The target is a bacterial radical SAM protein.

Target sequence: MVEAGKKVKEAGISLSLTIILGLGGVERSKEHVFETARILTEIDPDYAGALTLTLVPGTPLYEQWQRNEFHPLTPFQFLEELRLIIENSDFTDCFFSSMHASNYLSLRGNLPRDKDRMLAELKEVLAARNPALLRPEFLRGL

Starting nanobody, numbered sequentially along the chain: QVQLQESGGGLVQPGGSLRLSCAASGTILRLSNTGWYRQAPGKERELVASILWQGGTKYAESVEGRFTISRDNVKNTLYLQMNSLKPEDTAMYYCRDEEYDSWGQGTQVTVSS

A model of the two together, with the target as the first chain:
Amino acid sequence: MVEAGKKVKEAGISLSLTIILGLGGVERSKEHVFETARILTEIDPDYAGALTLTLVPGTPLYEQWQRNEFHPLTPFQFLEELRLIIENSDFTDCFFSSMHASNYLSLRGNLPRDKDRMLAELKEVLAARNPALLRPEFLRGL
Amino acid sequence: QVQLQESGGGLVQPGGSLRLSCAASGTILRLSNTGWYRQAPGKERELVASILWQGGTKYAESVEGRFTISRDNVKNTLYLQMNSLKPEDTAMYYCRDEEYDSWGQGTQVTVSS
């Protein structure tokens, strides 16, 4: 991933990278955050998008959950991971987006320029733990 | 302030059925991973069934095929349908919300032989 991403940027090609929140579960959330932040910083992509982990029956991670060997995050725990990733990643010029339909909060901006604003928005949602601040279309399935 | 209120327990004969309910306030169960746990006298509390916010479910081996966990997102209520009850299912049953690490007060299920 990192080496291939560096080669793409070296060729002058615009690079887009997708990250997946929650791959470490509850127990390895900090490890996942810092490895993700390291990779994002090293690659320094032109575009980055964040998606939320979905457990799919028949996959190894789903089976680990079934055996009580993996503990998936809740929506607010995913947002905490996102906050920490943005906080601990360094970009030179990256459009960062969490606008995919699987995500609970619409968050986008250019990093590093919008970092303080994006972090403030995340911290407000996390402090309130208020579902009304999440995307309305996600909540309509209630 | 998260509150979880279990109901639906009681005395039932072996082979009978009960439906437990856990009404929640101060949390939205659709946005949490939730579950039912039980504790028999002198034993450790054990997981019975859980349901992810995305809808995936899992069950303790001892209850698989007999118990069904479900969630009503409109009523914000978690359910446990317990069929083919056995004396070994006798326990205090608790609802748990993992987002806030919150527990209900419990409802007693007694299966008398």

Every structure and binding effect described here is predicted by computation, and none was measured in a laboratory.

The first mutant is L52K+Y100P, and its predicted affinity falls sharply. In the starting binder, L52 in CDR2 rests against target W65 and P72, while Y100 in CDR3 lies against target R129. The mutant cannot be placed reliably on the target. A charge between two nonpolar rings is plausibly costly, and proline may distort CDR3. The starting design remains the incumbent, the best so far and the parent of the next mutant.

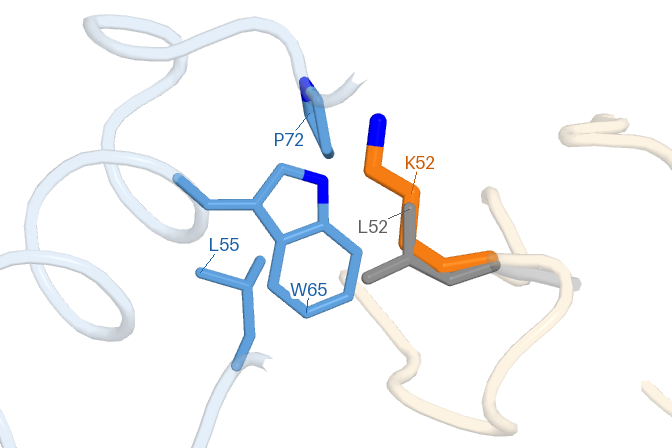
L52K is laid onto the earlier pose, with the old side chain gray, the new one orange, and target L55, W65 and P72 blue. The close-ups each come from a single predicted structure, whose polar contacts are dashed; a bond that most other predictions lack is treated as absent in the text.

W53Y+G56L, both in CDR2, comes out ahead in the prediction. Tyrosine keeps tryptophan's contacts with target P75 and F78 and adds T74, but gives up Y104, F138 and a hydrogen bond to the L73 backbone. Where glycine only grazed target W65, leucine lies against both Y62 and W65. Elsewhere, binder L31 leaves target P75, and binder T57 loses its backbone hydrogen bond to target Q66. Covering two aromatic rings may outweigh these losses, though neither substitution is tested alone. This mutant becomes the incumbent.

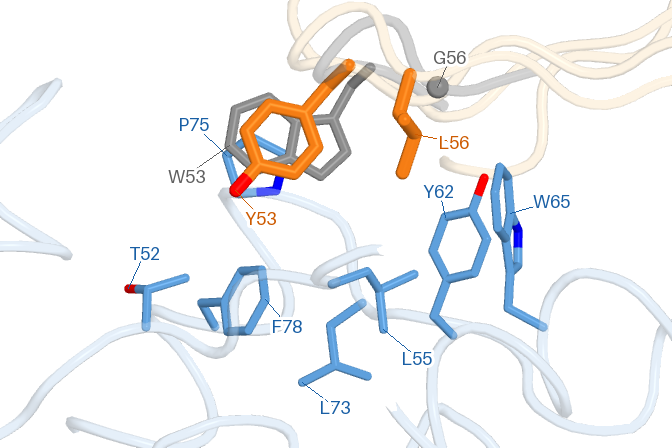
W53Y+G56L is shown with target Y62, W65, P75 and F78.

N33Y+E99Y is far less likely to bind, by the model. The incumbent's N33, in CDR1, hydrogen-bonds to the backbone of target P72, and its E99, in CDR3, hydrogen-bonds to target T74 and touches F76. No dependable pose emerges for the mutant, perhaps because bulky rings cannot reproduce these polar links.

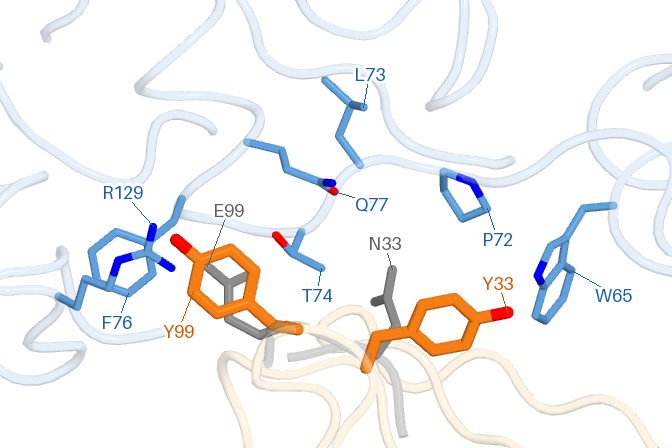
N33Y+E99Y appears beside target P72, T74 and F76.

With S32H+Y53A, predicted affinity falls. Histidine, like serine, only brushes target T74. Alanine retains target P75 but loses T74 and F78, and the binder shifts. A methyl group is probably too small to cover this patch and cannot form a hydrogen bond in compensation.

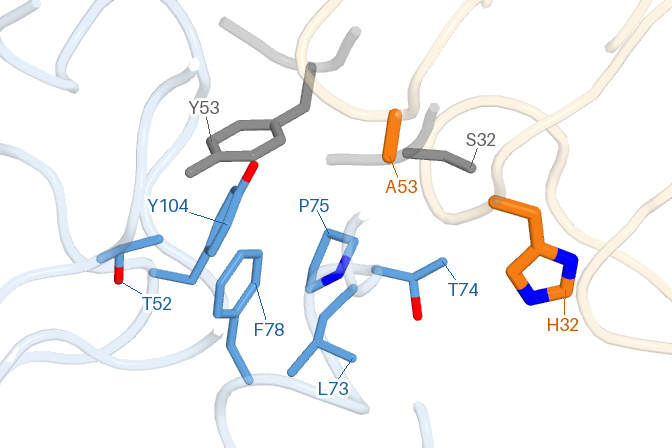
S32H+Y53A is drawn with target T74, P75 and F78.

R30G+L52F is predicted to be severely damaging. Binder R30 has only glancing contact with target G141 and L142, whereas L52 is well seated on target W65 and P72. The mutant has no reliable placement. Phenylalanine is also hydrophobic, so shape may matter at position 52, although glycine could equally be loosening CDR1.

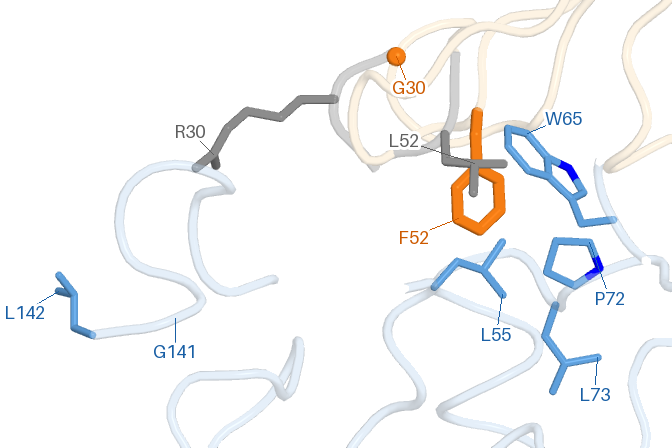
R30G+L52F is shown near target W65, P72, G141 and L142.

G26Q+Y53N is predicted to be tolerated, with essentially no change. Binder position 26 goes from grazing target P131 to having no consistent contact. N53 keeps target P75 and exchanges T74 and F78 for a hydrogen bond to Y104. As the pose shifts, binder Q54 and E99 gain hydrogen bonds to the backbones of target L55 and F76, respectively, and binder L56 reaches target P57. These gains may offset the missing ring. The incumbent stays, with Y53.

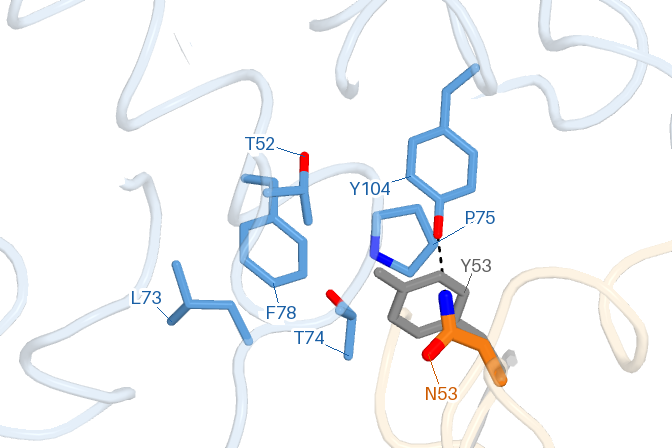
Y53N appears with target T74, P75, F78 and Y104.

For N33D+L52E, the predicted effect is strongly negative, and no trustworthy complex results. Aspartate lacks the amide hydrogens that let binder N33 donate to the backbone of target P72. Glutamate brings a charge to the surface of target W65 and P72 that leucine covered. Either could explain the loss.

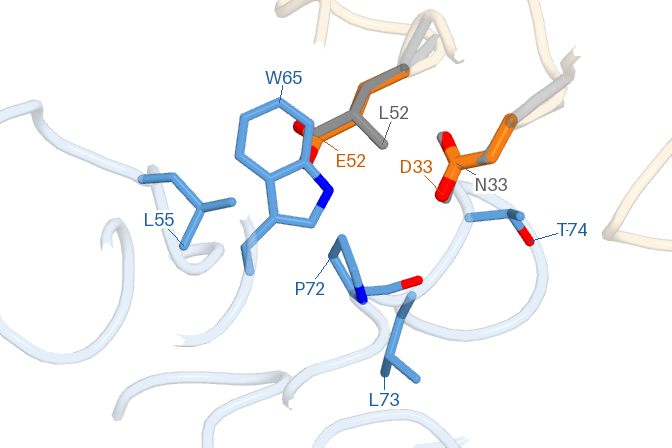
N33D+L52E is laid onto the earlier pose beside target W65, P72 and T74.

With L31M+Y100K, predicted affinity rises. In the incumbent, L31 of CDR1 touches target F76 and L142. Methionine leaves L142, keeps F76 and adds P75, P131 and F138, suggesting that a longer, flexible chain suits this cluster of nonpolar rings. Binder K100 loses the hydrogen bond that Y100 made to the backbone of target R129 and puts a positive charge near that arginine, so its contacts do not explain the gain. Both substitutions enter the new incumbent, their separate effects unknown.

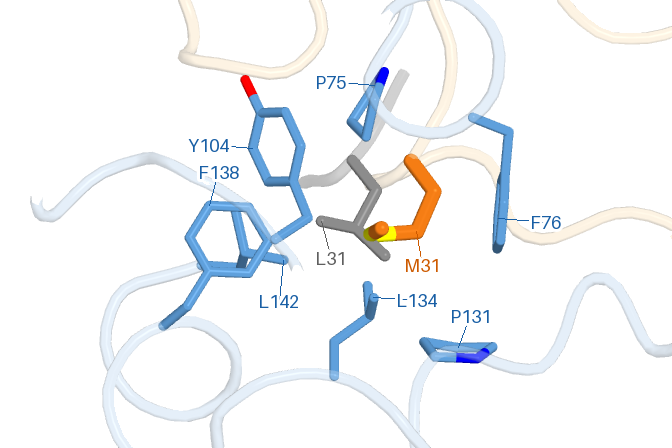
L31M is shown among target P75, F76, P131, F138 and L142.

S32N+L52G comes out far behind in the prediction. Binder S32 has little contact with target T74 to lose, but glycine removes the whole side chain that lay on target W65 and P72. That is the likelier cause, although the mutant's position is too uncertain to inspect.

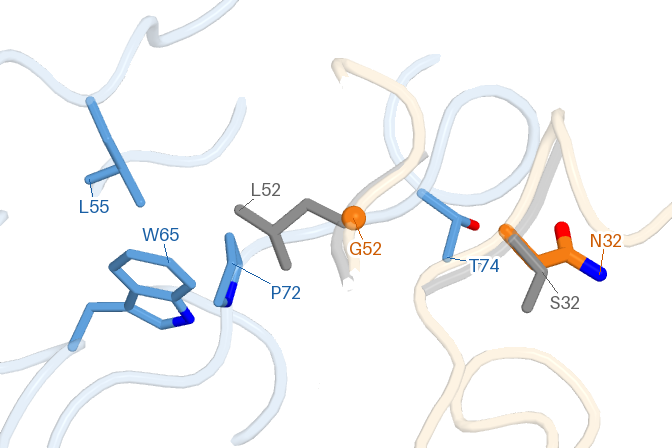
S32N+L52G is laid onto the earlier pose with target W65, P72 and T74.

N33K+Y53N lowers predicted affinity greatly. Lysine loses the hydrogen bond to the backbone of target P72 and merely skims H71 and T74. In this incumbent, Y53 contacts target T74, P75, F78 and Y104 and hydrogen-bonds to Y104. Asparagine keeps P75 and that bond, and adds another to target E137. Since Y53N was tolerated earlier, suspicion falls on N33K, though the background has since changed.

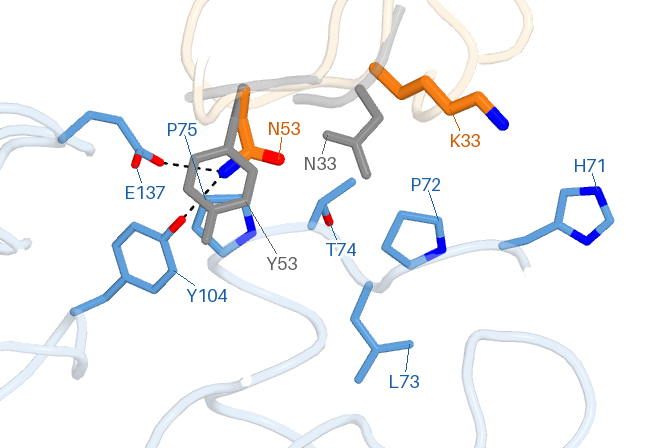
N33K+Y53N is drawn with target P72, P75, Y104 and E137.

By the model, L56R+K58G is much less likely to bind. The incumbent's L56 covers target Y62 and W65, while its K58 runs along target W65 and Q66, hydrogen-bonding to the W65 backbone and to N68. The mutant finds no convincing pose, plausibly because two of CDR2's holds on this helix are disturbed together.

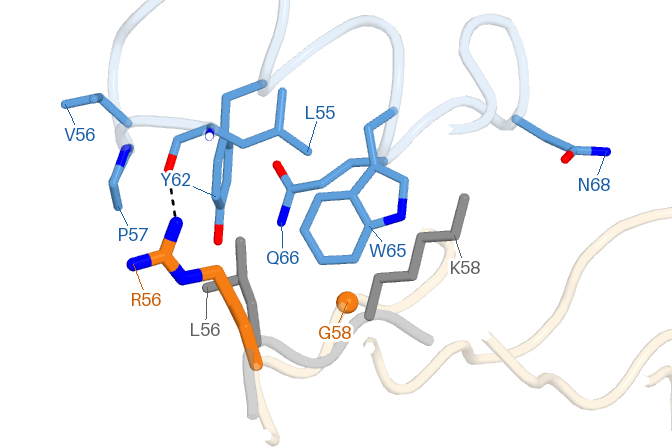
L56R+K58G appears beside target Y62, W65, Q66 and N68.

S32N+E98Q has a negative predicted effect. Binder position 32 still only brushes target T74. Binder E98 had no stable partner on the target, and glutamine makes just faint contact with target V26, H71 and P72. The contacts do not explain this decline.

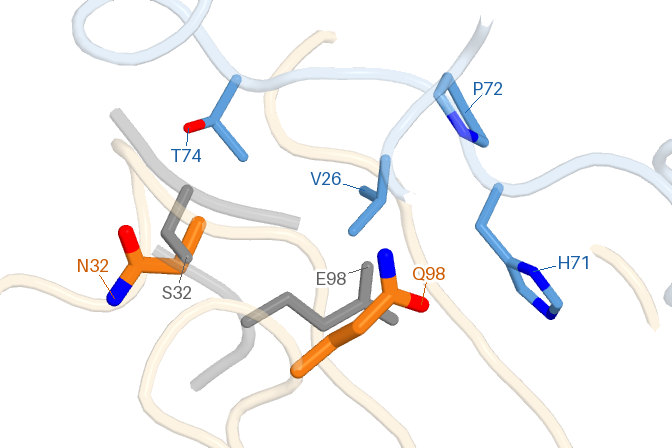
S32N+E98Q is shown with target V26, H71, P72 and T74.

R30G+K58N comes out behind in the prediction. Glycine loses a marginal contact with target P131. Binder N58 still lies against target W65 and Q66, but a hydrogen bond to the Q66 backbone replaces lysine's bonds to W65 and N68. Binder L47 gains contact with target N68, while binder Y53 loses target F78. Lysine's reach may be what the shorter amide lacks.

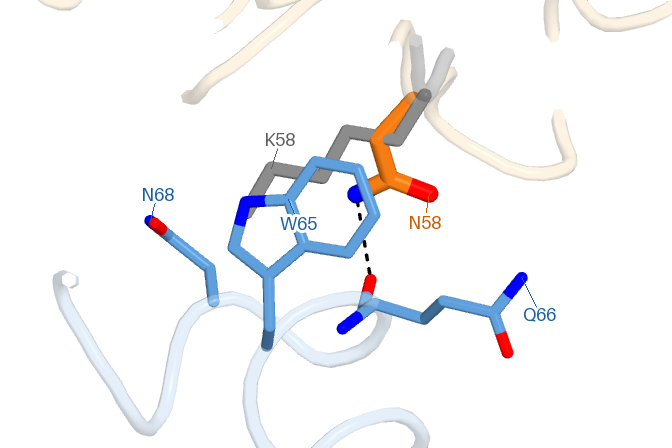
K58N is drawn against target W65, Q66 and N68.

Predicted affinity falls steeply for N33D+T57S, which cannot be positioned with confidence. Binder T57 only grazes target W65 and Q66, and serine is a mild replacement. Aspartate is the stronger suspect, since it would face the backbone carbonyl of target P72 with a negative charge in place of a donor.

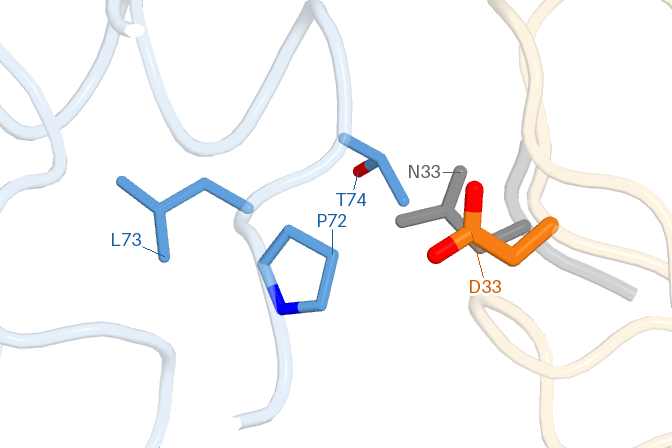
N33D appears next to target P72, L73 and T74.

I28T+L56P is predicted to be highly damaging. Threonine preserves isoleucine's contact with target P131, while proline keeps target W65 but loses Y62. Reduced aromatic coverage and a constrained CDR2 backbone are plausible causes, though a cost from the more polar T28 cannot be excluded.

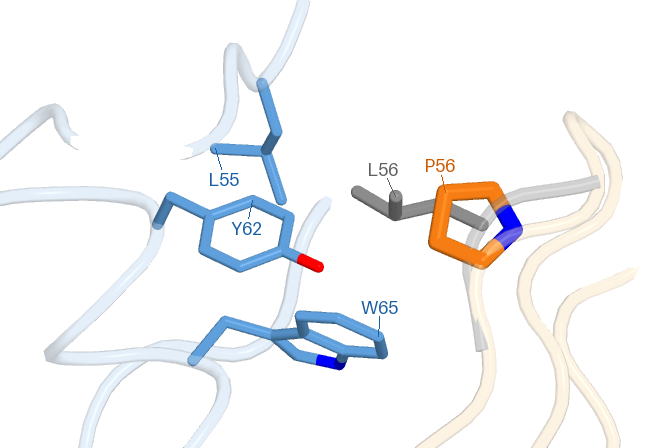
L56P is shown with target L55, Y62 and W65.

S32R+E99Q is less likely to bind, by the model. Arginine, like serine, scarcely reaches target T74. In the incumbent, E99 rests on and hydrogen-bonds to target T74 and forms a salt bridge with R129. Glutamine loses both bonds and only skims target V26, P72, T74 and Q77. Because it is nearly the same size as glutamate, the charge appears to matter.

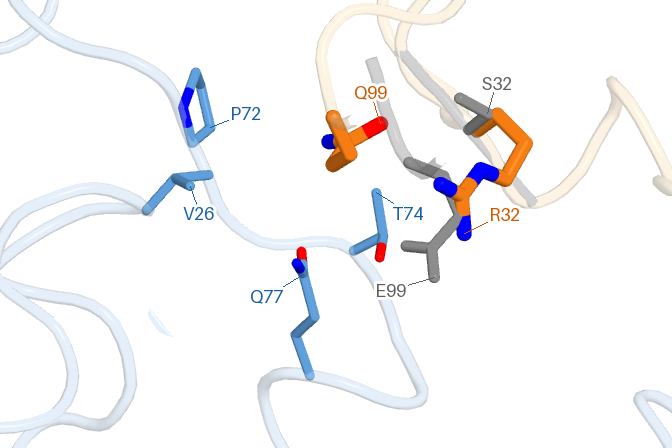
S32R+E99Q is shown with the old binder laid onto the new pose, near target V26, P72, T74 and Q77.

The prediction puts T57I+E99F far behind. Isoleucine makes only light contact with target W65. Phenylalanine lies against target T74 and Q77 but can form neither of glutamate's bonds. Binder Y53 gains target E137, and binder M31 loses target F76. Nonpolar contact seems a poor exchange for the polar links at position 99.

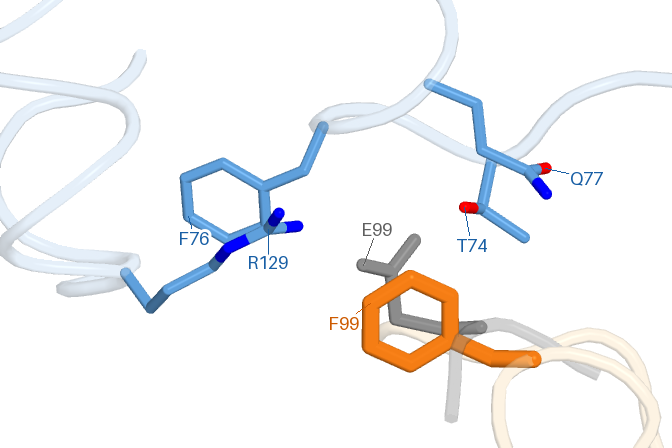
E99F is drawn with target T74, F76, Q77 and R129.

M31L+L56P has a large negative predicted effect. Leucine keeps target F76 and P131 but loses P75 and F138, and proline again holds target W65 without Y62. Both hydrophobic patches are less well covered, and both may contribute.

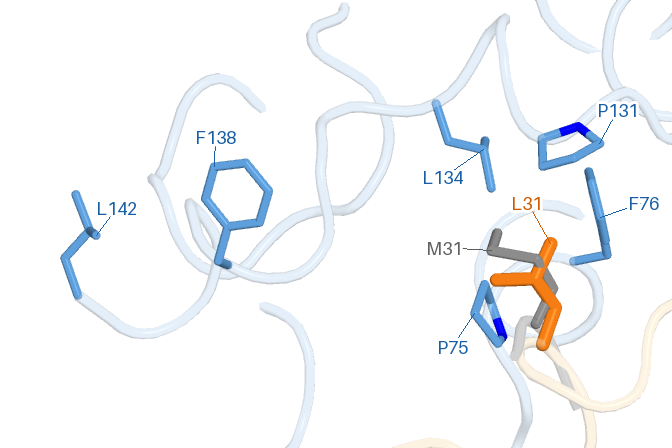
M31L appears among target P75, F76, P131 and F138.

The best design overall is therefore L31M+W53Y+G56L+Y100K. Its predicted affinity is far above that of the starting nanobody, and its interface is modelled with moderate confidence.

Final sequence: QVQLQESGGGLVQPGGSLRLSCAASGTILRMSNTGWYRQAPGKERELVASILYQGLTKYAESVEGRFTISRDNVKNTLYLQMNSLKPEDTAMYYCRDEEKDSWGQGTQVTVSS

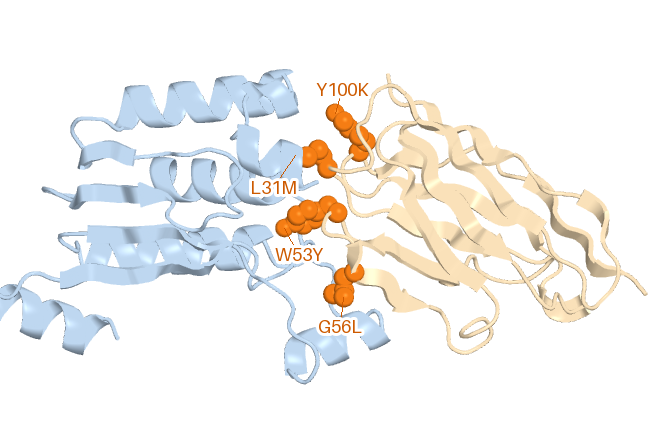
The whole final complex is shown with the target pale blue, the binder pale orange and the side chains that differ from the start as orange spheres.

The predictions favor a binder that covers two nonpolar patches on this target, although paired substitutions make each position's preference an inference. On one patch, leucines at binder positions 52 and 56 cover target Y62, W65 and P72. On the other, methionine at binder position 31 reaches target P75, F76, P131 and F138, with binder I28 alongside. Binder position 53 is served by tyrosine against target P75, F78 and Y104, though a hydrogen-bonding asparagine can be tolerated.

Around these patches, the predictions favor three polar anchors on the binder: asparagine at 33 donating to the backbone of target P72, a long lysine at 58 reaching target W65 and N68, and a negatively charged glutamate at 99 engaging target T74 and R129. Binder K100 is carried along without evidence that it helps by itself, and no mutant altering the peripheral positions 30 or 32 comes out ahead. The model disfavors designs with a charge, a ring or glycine at 52, a charged or bulky residue at 33, alanine at 53, proline or arginine at 56, a shorter side chain at 58, or an uncharged one at 99.